The target is the sulfurtransferase TusA: MSMQVAKTLDLKGLSCPLPIVKTAQAIKELASGQLIEALATDPGSVADFNAWCRSTGNELVEQTEQDGVFRFVIRKK

The starting binder is a nanobody, numbered sequentially along its chain: DVQLQESGGGLVQAGGSLRLSCAASGSTAGILRRGWWRQAPGKEREFVARILSDGNIYLADSVKGRFTISIDSAENTLALQMNRLKPEDTAVYYCFAFDTSLYWGQGTQVTVSS

Computed backbone of the complex, before any changes:
Amino acid sequence: MSMQVAKTLDLKGLSCPLPIVKTAQAIKELASGQLIEALATDPGSVADFNAWCRSTGNELVEQTEQDGVFRFVIRKK
Amino acid sequence: DVQLQESGGGLVQAGGSLRLSCAASGSTAGILRRGWWRQAPGKEREFVARILSDGNIYLADSVKGRFTISIDSAENTLALQMNRLKPEDTAVYYCFAFDTSLYWGQGTQVTVSS
């Protein structure tokens, strides 16, 4: 089954803590088990998203980087 | 909710040092990230530094090697040690904290004279 995201957030150009703030706001609209995709360019986002997932219980199912863009796919707990 | 109050701003000569503090009060137990932004006259706010509750630190390139960020958990106080200050560091410095909501302080003025 292909991974289908319920929502994609364009967070490129935003600095800490905004990528996390906007992701936390958006994920409230999702149902448990749904996926959100976040695209960010702030290098601090890698640690931010990892820490946020650990603290909230949301699962970081994919983390990639291409051409300076970090892509995070997160499953809502 | 969380209340943030900055202190320690002022006028300093280029090359000097300043230490900013940000006291947090209220429901602070859930705060996982704290940090600093600044806004120079006529410019957009820019990120300075943040620290996570696990101690992970991220600093903007413009301040690496000159600024340090720390938390005194016993006093619930975020600090920004600013060394080798430059006129370009002149700005209002705002602390922030994020748990599930984003909180900002009122700002403290830092002026670096040449």

The structures and outcomes that follow are computed predictions of the binding interface, not measurements.

What is the net effect on binding when the starting design is altered by p.Arg34Trp? A predicted gain, so this variant becomes the parent, the best design so far and the base for further mutation. Neither arginine nor tryptophan at this CDR1 position keeps steady contact with the target. The neighbouring binder residue Arg33 now reaches the target's Trp52, so the benefit may be indirect, through a shift in the loop.

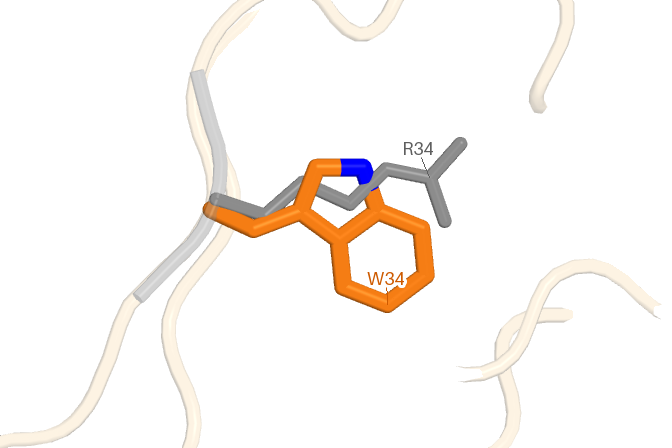
Close-up of p.Arg34Trp, with no target residue near enough to draw; close-ups show old side chains in gray, new ones in orange and target residues in blue. In every panel, a dashed line is a polar contact in that particular model; the text counts only contacts that most of the models share.

Should the p.Arg33Phe variant bind worse than the parent? No, it is predicted to bind far better, and it becomes the parent. In CDR1, Arg33 lay against the target's Ile20 and Trp52 and held Asp48 by a salt bridge and a backbone hydrogen bond. Phenylalanine keeps only Ile20 and adds Pro17. The binder's Leu32 also gains the target's Ala51 and Trp52, and its Leu102 gains Pro17. This greasy patch seems to reward a nonpolar side chain more than a charged one, even at the cost of a salt bridge.

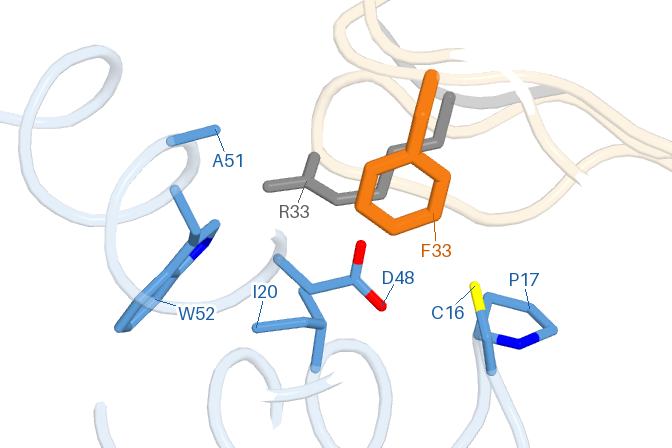
Close-up of p.Arg33Phe with target residues Pro17, Ile20, Asp48 and Trp52.

Is binding preserved in the p.Arg50Gly variant? No, predicted binding falls sharply, and the parent stays. Arg50 in CDR2 rests against the target's Cys16, hydrogen-bonds to the Gly44 backbone and forms a salt bridge with Asp48. Glycine has no side chain for any of this, and the variant cannot be placed reliably on the target. This arginine appears to be an anchor.

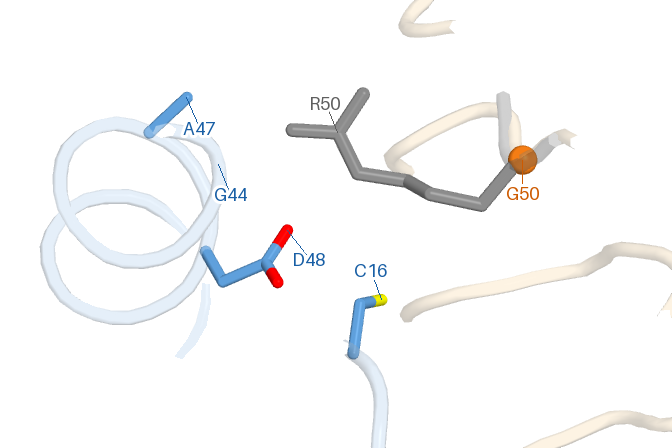
The p.Arg50Gly variant laid onto the parent's pose, with target residues Cys16, Gly44 and Asp48.

What is the net effect of p.Phe33Trp/p.Phe98Val/p.Leu102Ile? A large predicted loss, so none is kept. Trp33 leaves the target's Pro17 and lies against Ile20, Asp48 and Trp52. In CDR3, Val98 touches Pro17 instead of the Ile20 and Val21 that phenylalanine covered, while Ile102 keeps leucine's partners, Pro17 and Val21. The binder's Leu32 also loses Ala51, and its Phe47 loses Ser15. All the new side chains are hydrophobic, so shape probably matters too, though no single mutation can be blamed.

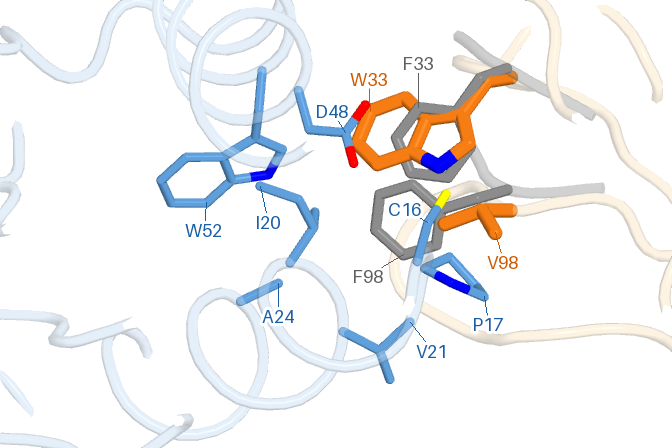
Close-up of p.Phe33Trp/p.Phe98Val with target residues Pro17, Ile20, Val21, Asp48 and Trp52.

Should p.Leu32Phe/p.Asn56Asp/p.Tyr58Phe bind worse than the parent? Yes, far worse by prediction, and it is dropped. Phe32 in CDR1 keeps the target's Ala51 and Trp52 and adds Ser55. In CDR2, Asp56 only grazes Ala47, as asparagine did. Phe58 sits against Pro43 and Gly44 but, lacking tyrosine's hydroxyl, loses the hydrogen bond to Asp42. That loss is a plausible cost, but so are the added bulk and negative charge, and this trial cannot separate them.

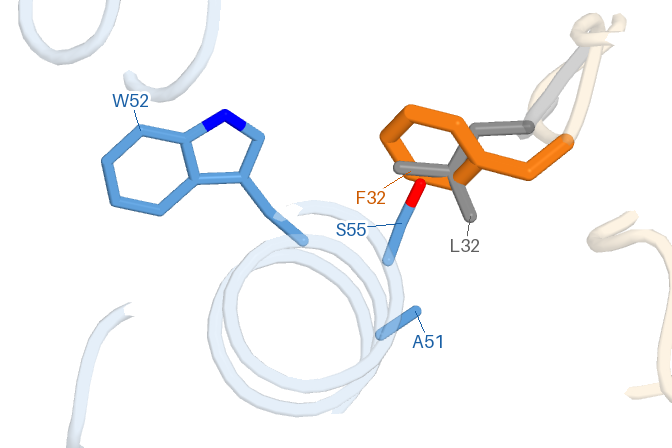
Close-up of p.Leu32Phe with target residues Ala51, Trp52 and Ser55.

Is binding preserved with p.Ala29Ser? Yes, predicted binding is essentially the same, and the parent is retained. This CDR1 position has no lasting contact with the target in either form, so the new hydroxyl probably just meets solvent.

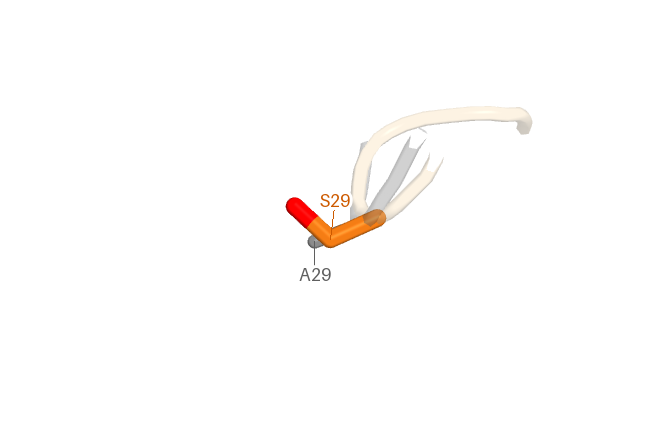
Close-up of p.Ala29Ser, with no target residue near enough to draw.

What does p.Tyr58His do to binding overall? No net effect is predicted, so Tyr58 stays. Histidine keeps the hydrogen bond to the target's Asp42 and the contact with Gly44, though it no longer nestles against Asp42. The binder's Phe96 picks up Cys16. A smaller ring seems adequate here when it can still donate a hydrogen bond.

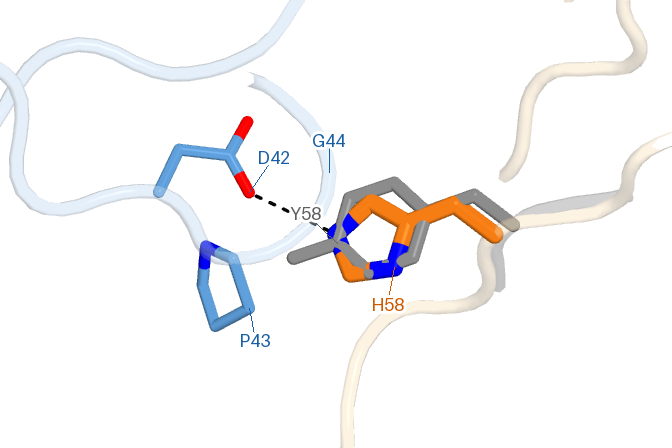
Close-up of p.Tyr58His with target residues Asp42, Pro43 and Gly44.

Would you expect p.Phe33Ile/p.Asp54Gly/p.Thr100Ser to bind worse than the parent? It is predicted to bind far better, and all three mutations pass into the new parent. Ile33 touches the target's Pro17 and Ile20, just as phenylalanine did. Gly54 in CDR2 gives up aspartate's salt bridge to the target's Arg54, and position 100 in CDR3 has no steady contact before or after. The contacts do not explain the gain, and no one mutation can claim it. Still, this design evidently manages without an aromatic ring at 33 or that salt bridge.

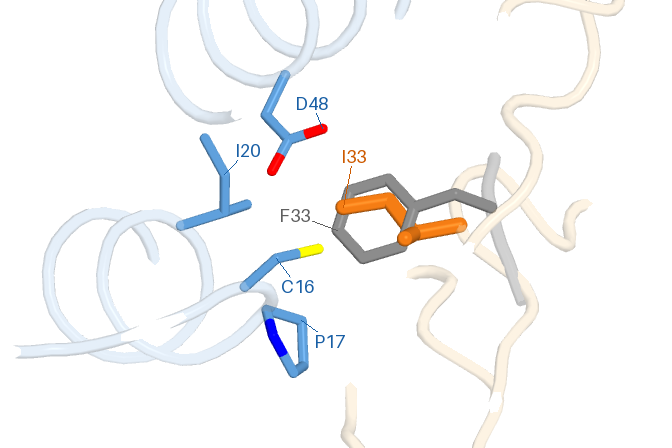
Close-up of p.Phe33Ile with target residues Cys16, Pro17, Ile20 and Asp48.

Does binding survive p.Leu52Phe? It is greatly reduced in the prediction, and the mutation is discarded. Leu52 in CDR2 fits against the target's helix at Ala47 and Asp48, whereas phenylalanine lies farther along, on Ala51 and Trp52. The binder's Phe98 gains Ala24, but its Leu32 loses Ala51, Ile33 loses Pro17 and Phe47 loses Ser15. The ring seems too bulky for leucine's place and may unseat the surrounding interface.

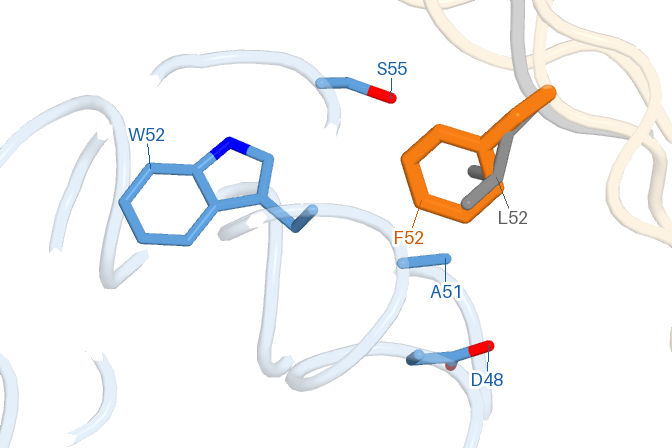
Close-up of p.Leu52Phe, with the parent laid onto the new pose and target residues Asp48, Ala51 and Trp52.

What is the net effect of p.Phe98Ser? A large loss in predicted binding, so Phe98 remains. Its ring covers Ile20 and Val21 on a target helix, while serine reaches only Pro17. The binder's Ile33 and Phe96 gain Cys16, but its Leu32 loses Ser55, Trp37 loses Pro17 and Tyr58 loses its hydrogen bond to Asp42. A small polar side chain probably leaves the hydrophobic patch poorly covered and lets the binder shift.

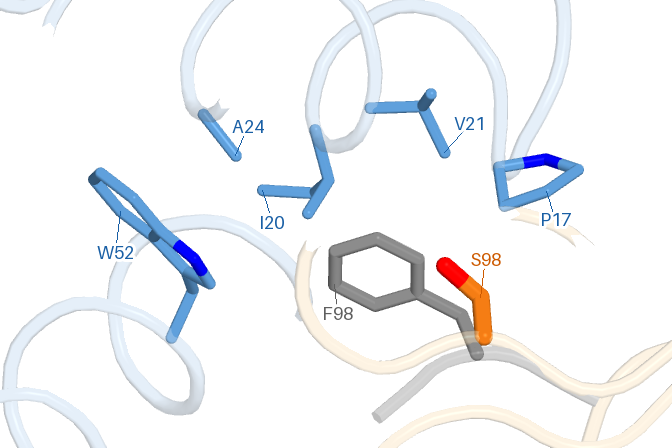
Close-up of p.Phe98Ser with target residues Pro17, Ile20 and Val21.

Should the p.Asn56Ser variant bind worse than the parent? No, about the same is predicted, and the parent stands. Both side chains merely brush the target's Ala47, so there seems little to gain or lose in this swap.

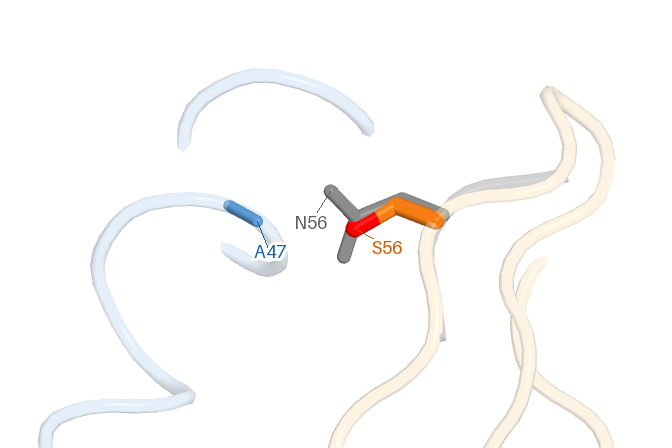
Close-up of p.Asn56Ser with target residue Ala47.

Is binding preserved in p.Leu32His/p.Arg50His/p.Phe96Gly? No, it is predicted to be much weaker, and the variant is set aside. In the parent, Leu32 meets the target's Ala51, Trp52 and Ser55, Arg50 engages Cys16, Gly44 and Asp48, and Phe96 in CDR3 rests on Pro17. The variant has no dependable binding position, so its contacts cannot be read. Nonpolar packing and a charged anchor are altered together, and their shares of the loss are unknown.

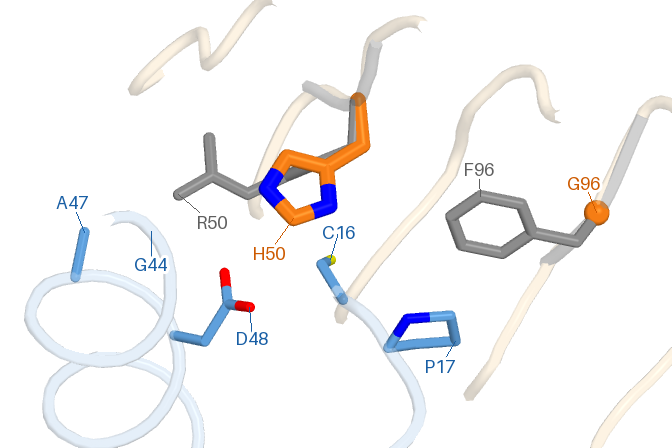
Close-up of p.Arg50His/p.Phe96Gly, with the variant laid onto the parent's pose and target residues Cys16, Pro17, Gly44 and Asp48.

What is the net effect of p.Arg50His alone? A large predicted loss, so Arg50 is kept. Histidine still touches the target's Cys16 and hydrogen-bonds to Asp48, but the salt bridge and the bond to the Gly44 backbone are gone. Other contacts rearrange, with the binder's Leu32 leaving Ala51 and Trp52. Taken with the glycine result, this suggests the site needs arginine's reach and positive charge, which a short, mostly neutral ring cannot supply.

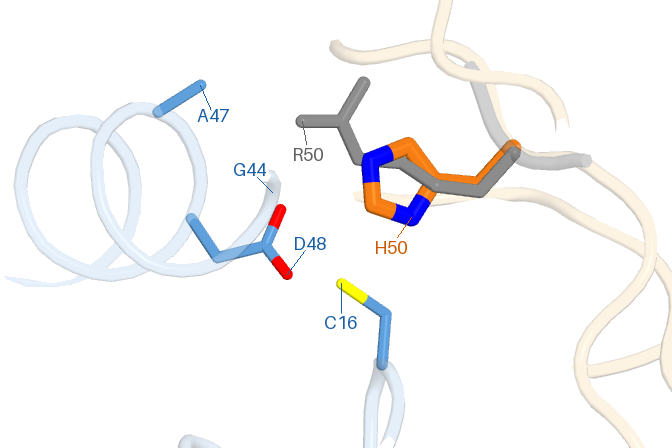
Close-up of p.Arg50His with target residues Cys16, Gly44 and Asp48.

Should p.Phe98Tyr weaken binding relative to the parent? No, the prediction is about level, and the parent is unchanged. Tyrosine covers the target's Ile20 and Val21 as phenylalanine does, although the binder's Tyr58 fits less closely against Asp42. The ring appears to do the work, with the hydroxyl simply tolerated.

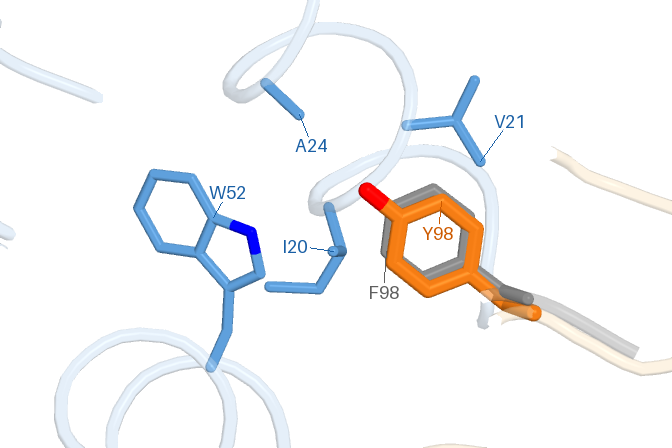
Close-up of p.Phe98Tyr with target residues Ile20, Val21, Ala24 and Trp52.

Is binding preserved with p.Ile33Phe/p.Asn56Ile/p.Tyr58Lys? No, the predicted drop is large, and none is carried forward. Phe33 keeps the target's Pro17 and Ile20 and adds Asp48, while Ile56 makes firmer contact with Ala47. Lys58 forms a salt bridge with Asp42 but abandons tyrosine's packing against Asp42, Pro43 and Gly44. Since phenylalanine at 33 served an earlier parent well, losing the ring at 58 is a reasonable suspect, though it is not tested alone.

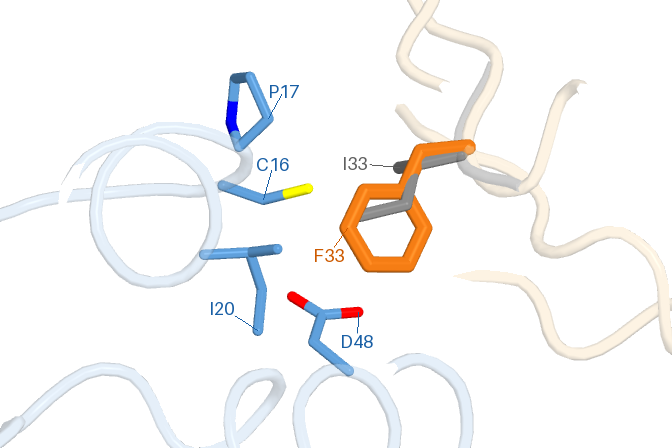
Close-up of p.Ile33Phe with target residues Pro17, Ile20 and Asp48.

What is the net effect of p.Phe98Val? A predicted loss, milder than with serine, and the parent stays. Valine keeps the target's Val21 and touches Pro17 but misses Ile20. The binder's Leu32 also slips from Ser55, and its Ile33 from Pro17. The series at 98 now suggests that an aromatic ring spans the patch, a small hydrophobic group partly substitutes, and a small polar one does least.

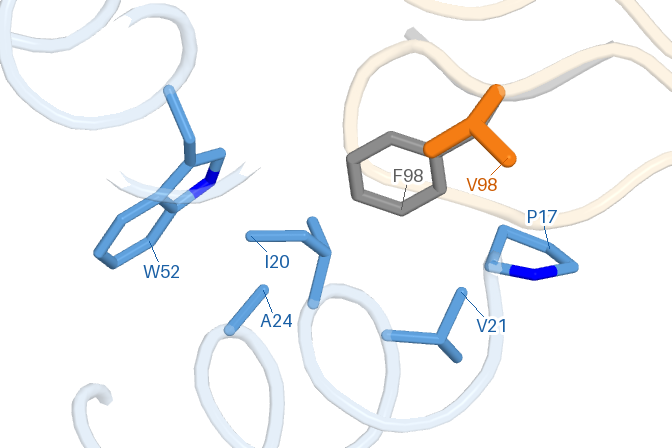
Close-up of p.Phe98Val with target residues Pro17, Ile20 and Val21.

Should the p.Asn56Gly variant bind worse than the parent? No, it is expected to bind about as well, and Asn56 remains. The faint contact with the target's Ala47 disappears. The binder's Leu52 gains Ala51 and its Tyr58 bonds to the Gly44 backbone, while its Leu102 loses Pro17. As with serine, the result suggests that asparagine contributes little here.

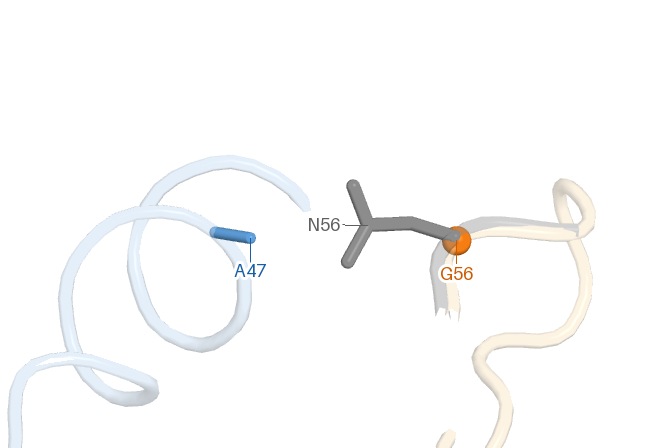
Close-up of p.Asn56Gly with target residue Ala47.

Is binding preserved in the p.Leu102Gln variant? No, it falls steeply in the prediction, so Leu102 is retained. Leucine lies against the target's Pro17 and Val21, and glutamine keeps only Val21. The binder's Tyr58 gains Cys16, but its Ile33 loses Ile20, Leu32 loses Ser55 and Trp37 loses Ser15. The two side chains are similar in size, so the polar amide is probably a poor match for this nonpolar surface.

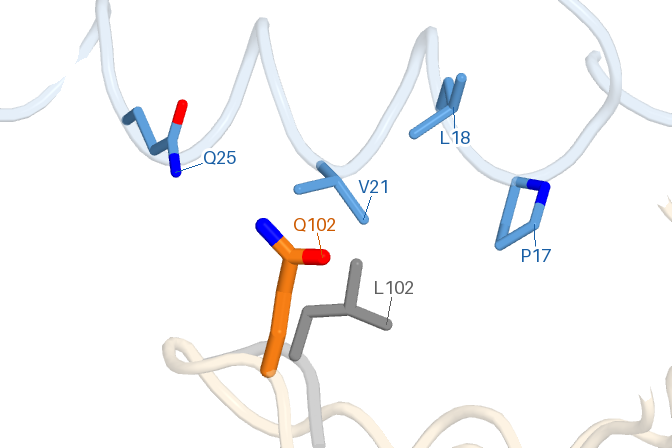
Close-up of p.Leu102Gln with target residues Pro17, Leu18, Val21 and Gln25.

The best design overall carries p.Arg33Ile/p.Arg34Trp/p.Asp54Gly/p.Thr100Ser. Its interface is modelled with confidence, and it is predicted to bind far better than the starting nanobody: DVQLQESGGGLVQAGGSLRLSCAASGSTAGILIWGWWRQAPGKEREFVARILSGGNIYLADSVKGRFTISIDSAENTLALQMNRLKPEDTAVYYCFAFDSSLYWGQGTQVTVSS

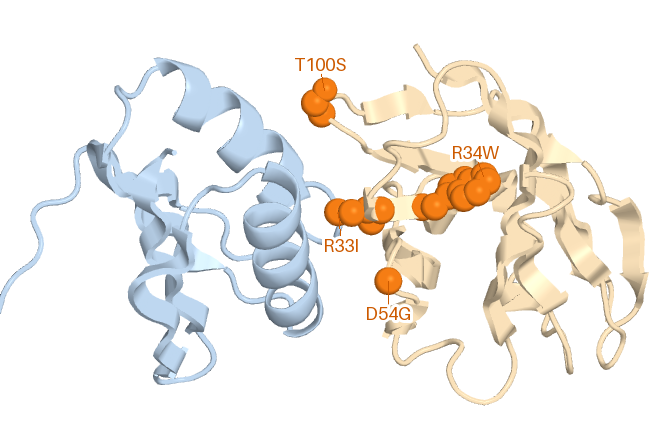
The final complex, with the target in pale blue, the binder in pale orange and side chains that differ from the start as orange spheres.

So what does TusA want from a binder? The predictions favor nonpolar cover over its Pro17, Ile20 and Val21, supplied by isoleucine or phenylalanine at binder position 33, an aromatic ring at 98 and leucine at 102. Phe96 adds to this cover, and Leu32 meets the target's Ala51, Trp52 and Ser55, though neither is varied alone. The framework residues Trp37 and Phe47 cradle the target around Ser15 and Cys16, with Trp37 hydrogen-bonding to the Cys16 backbone, but their importance is untested.

On the polar side, the predictions favor arginine at binder position 50, linking the target's Asp48 and Gly44, and tyrosine or histidine at 58, donating a hydrogen bond to Asp42. Leucine suits position 52, against the target's Ala47 and Asp48. Binder positions 29 and 56 tolerate the small residues tried singly, and Trp34 seems to help without touching the target.

The predictions disfavor replacing Arg50 with a shorter residue, shrinking the side chain at 98, enlarging Leu52 to a ring, and placing arginine at 33 or glutamine at 102 against the hydrophobic patch. Salt bridges deserve individual judgment, since the best design sheds those made by Arg33 and Asp54 yet appears to depend on the one made by Arg50.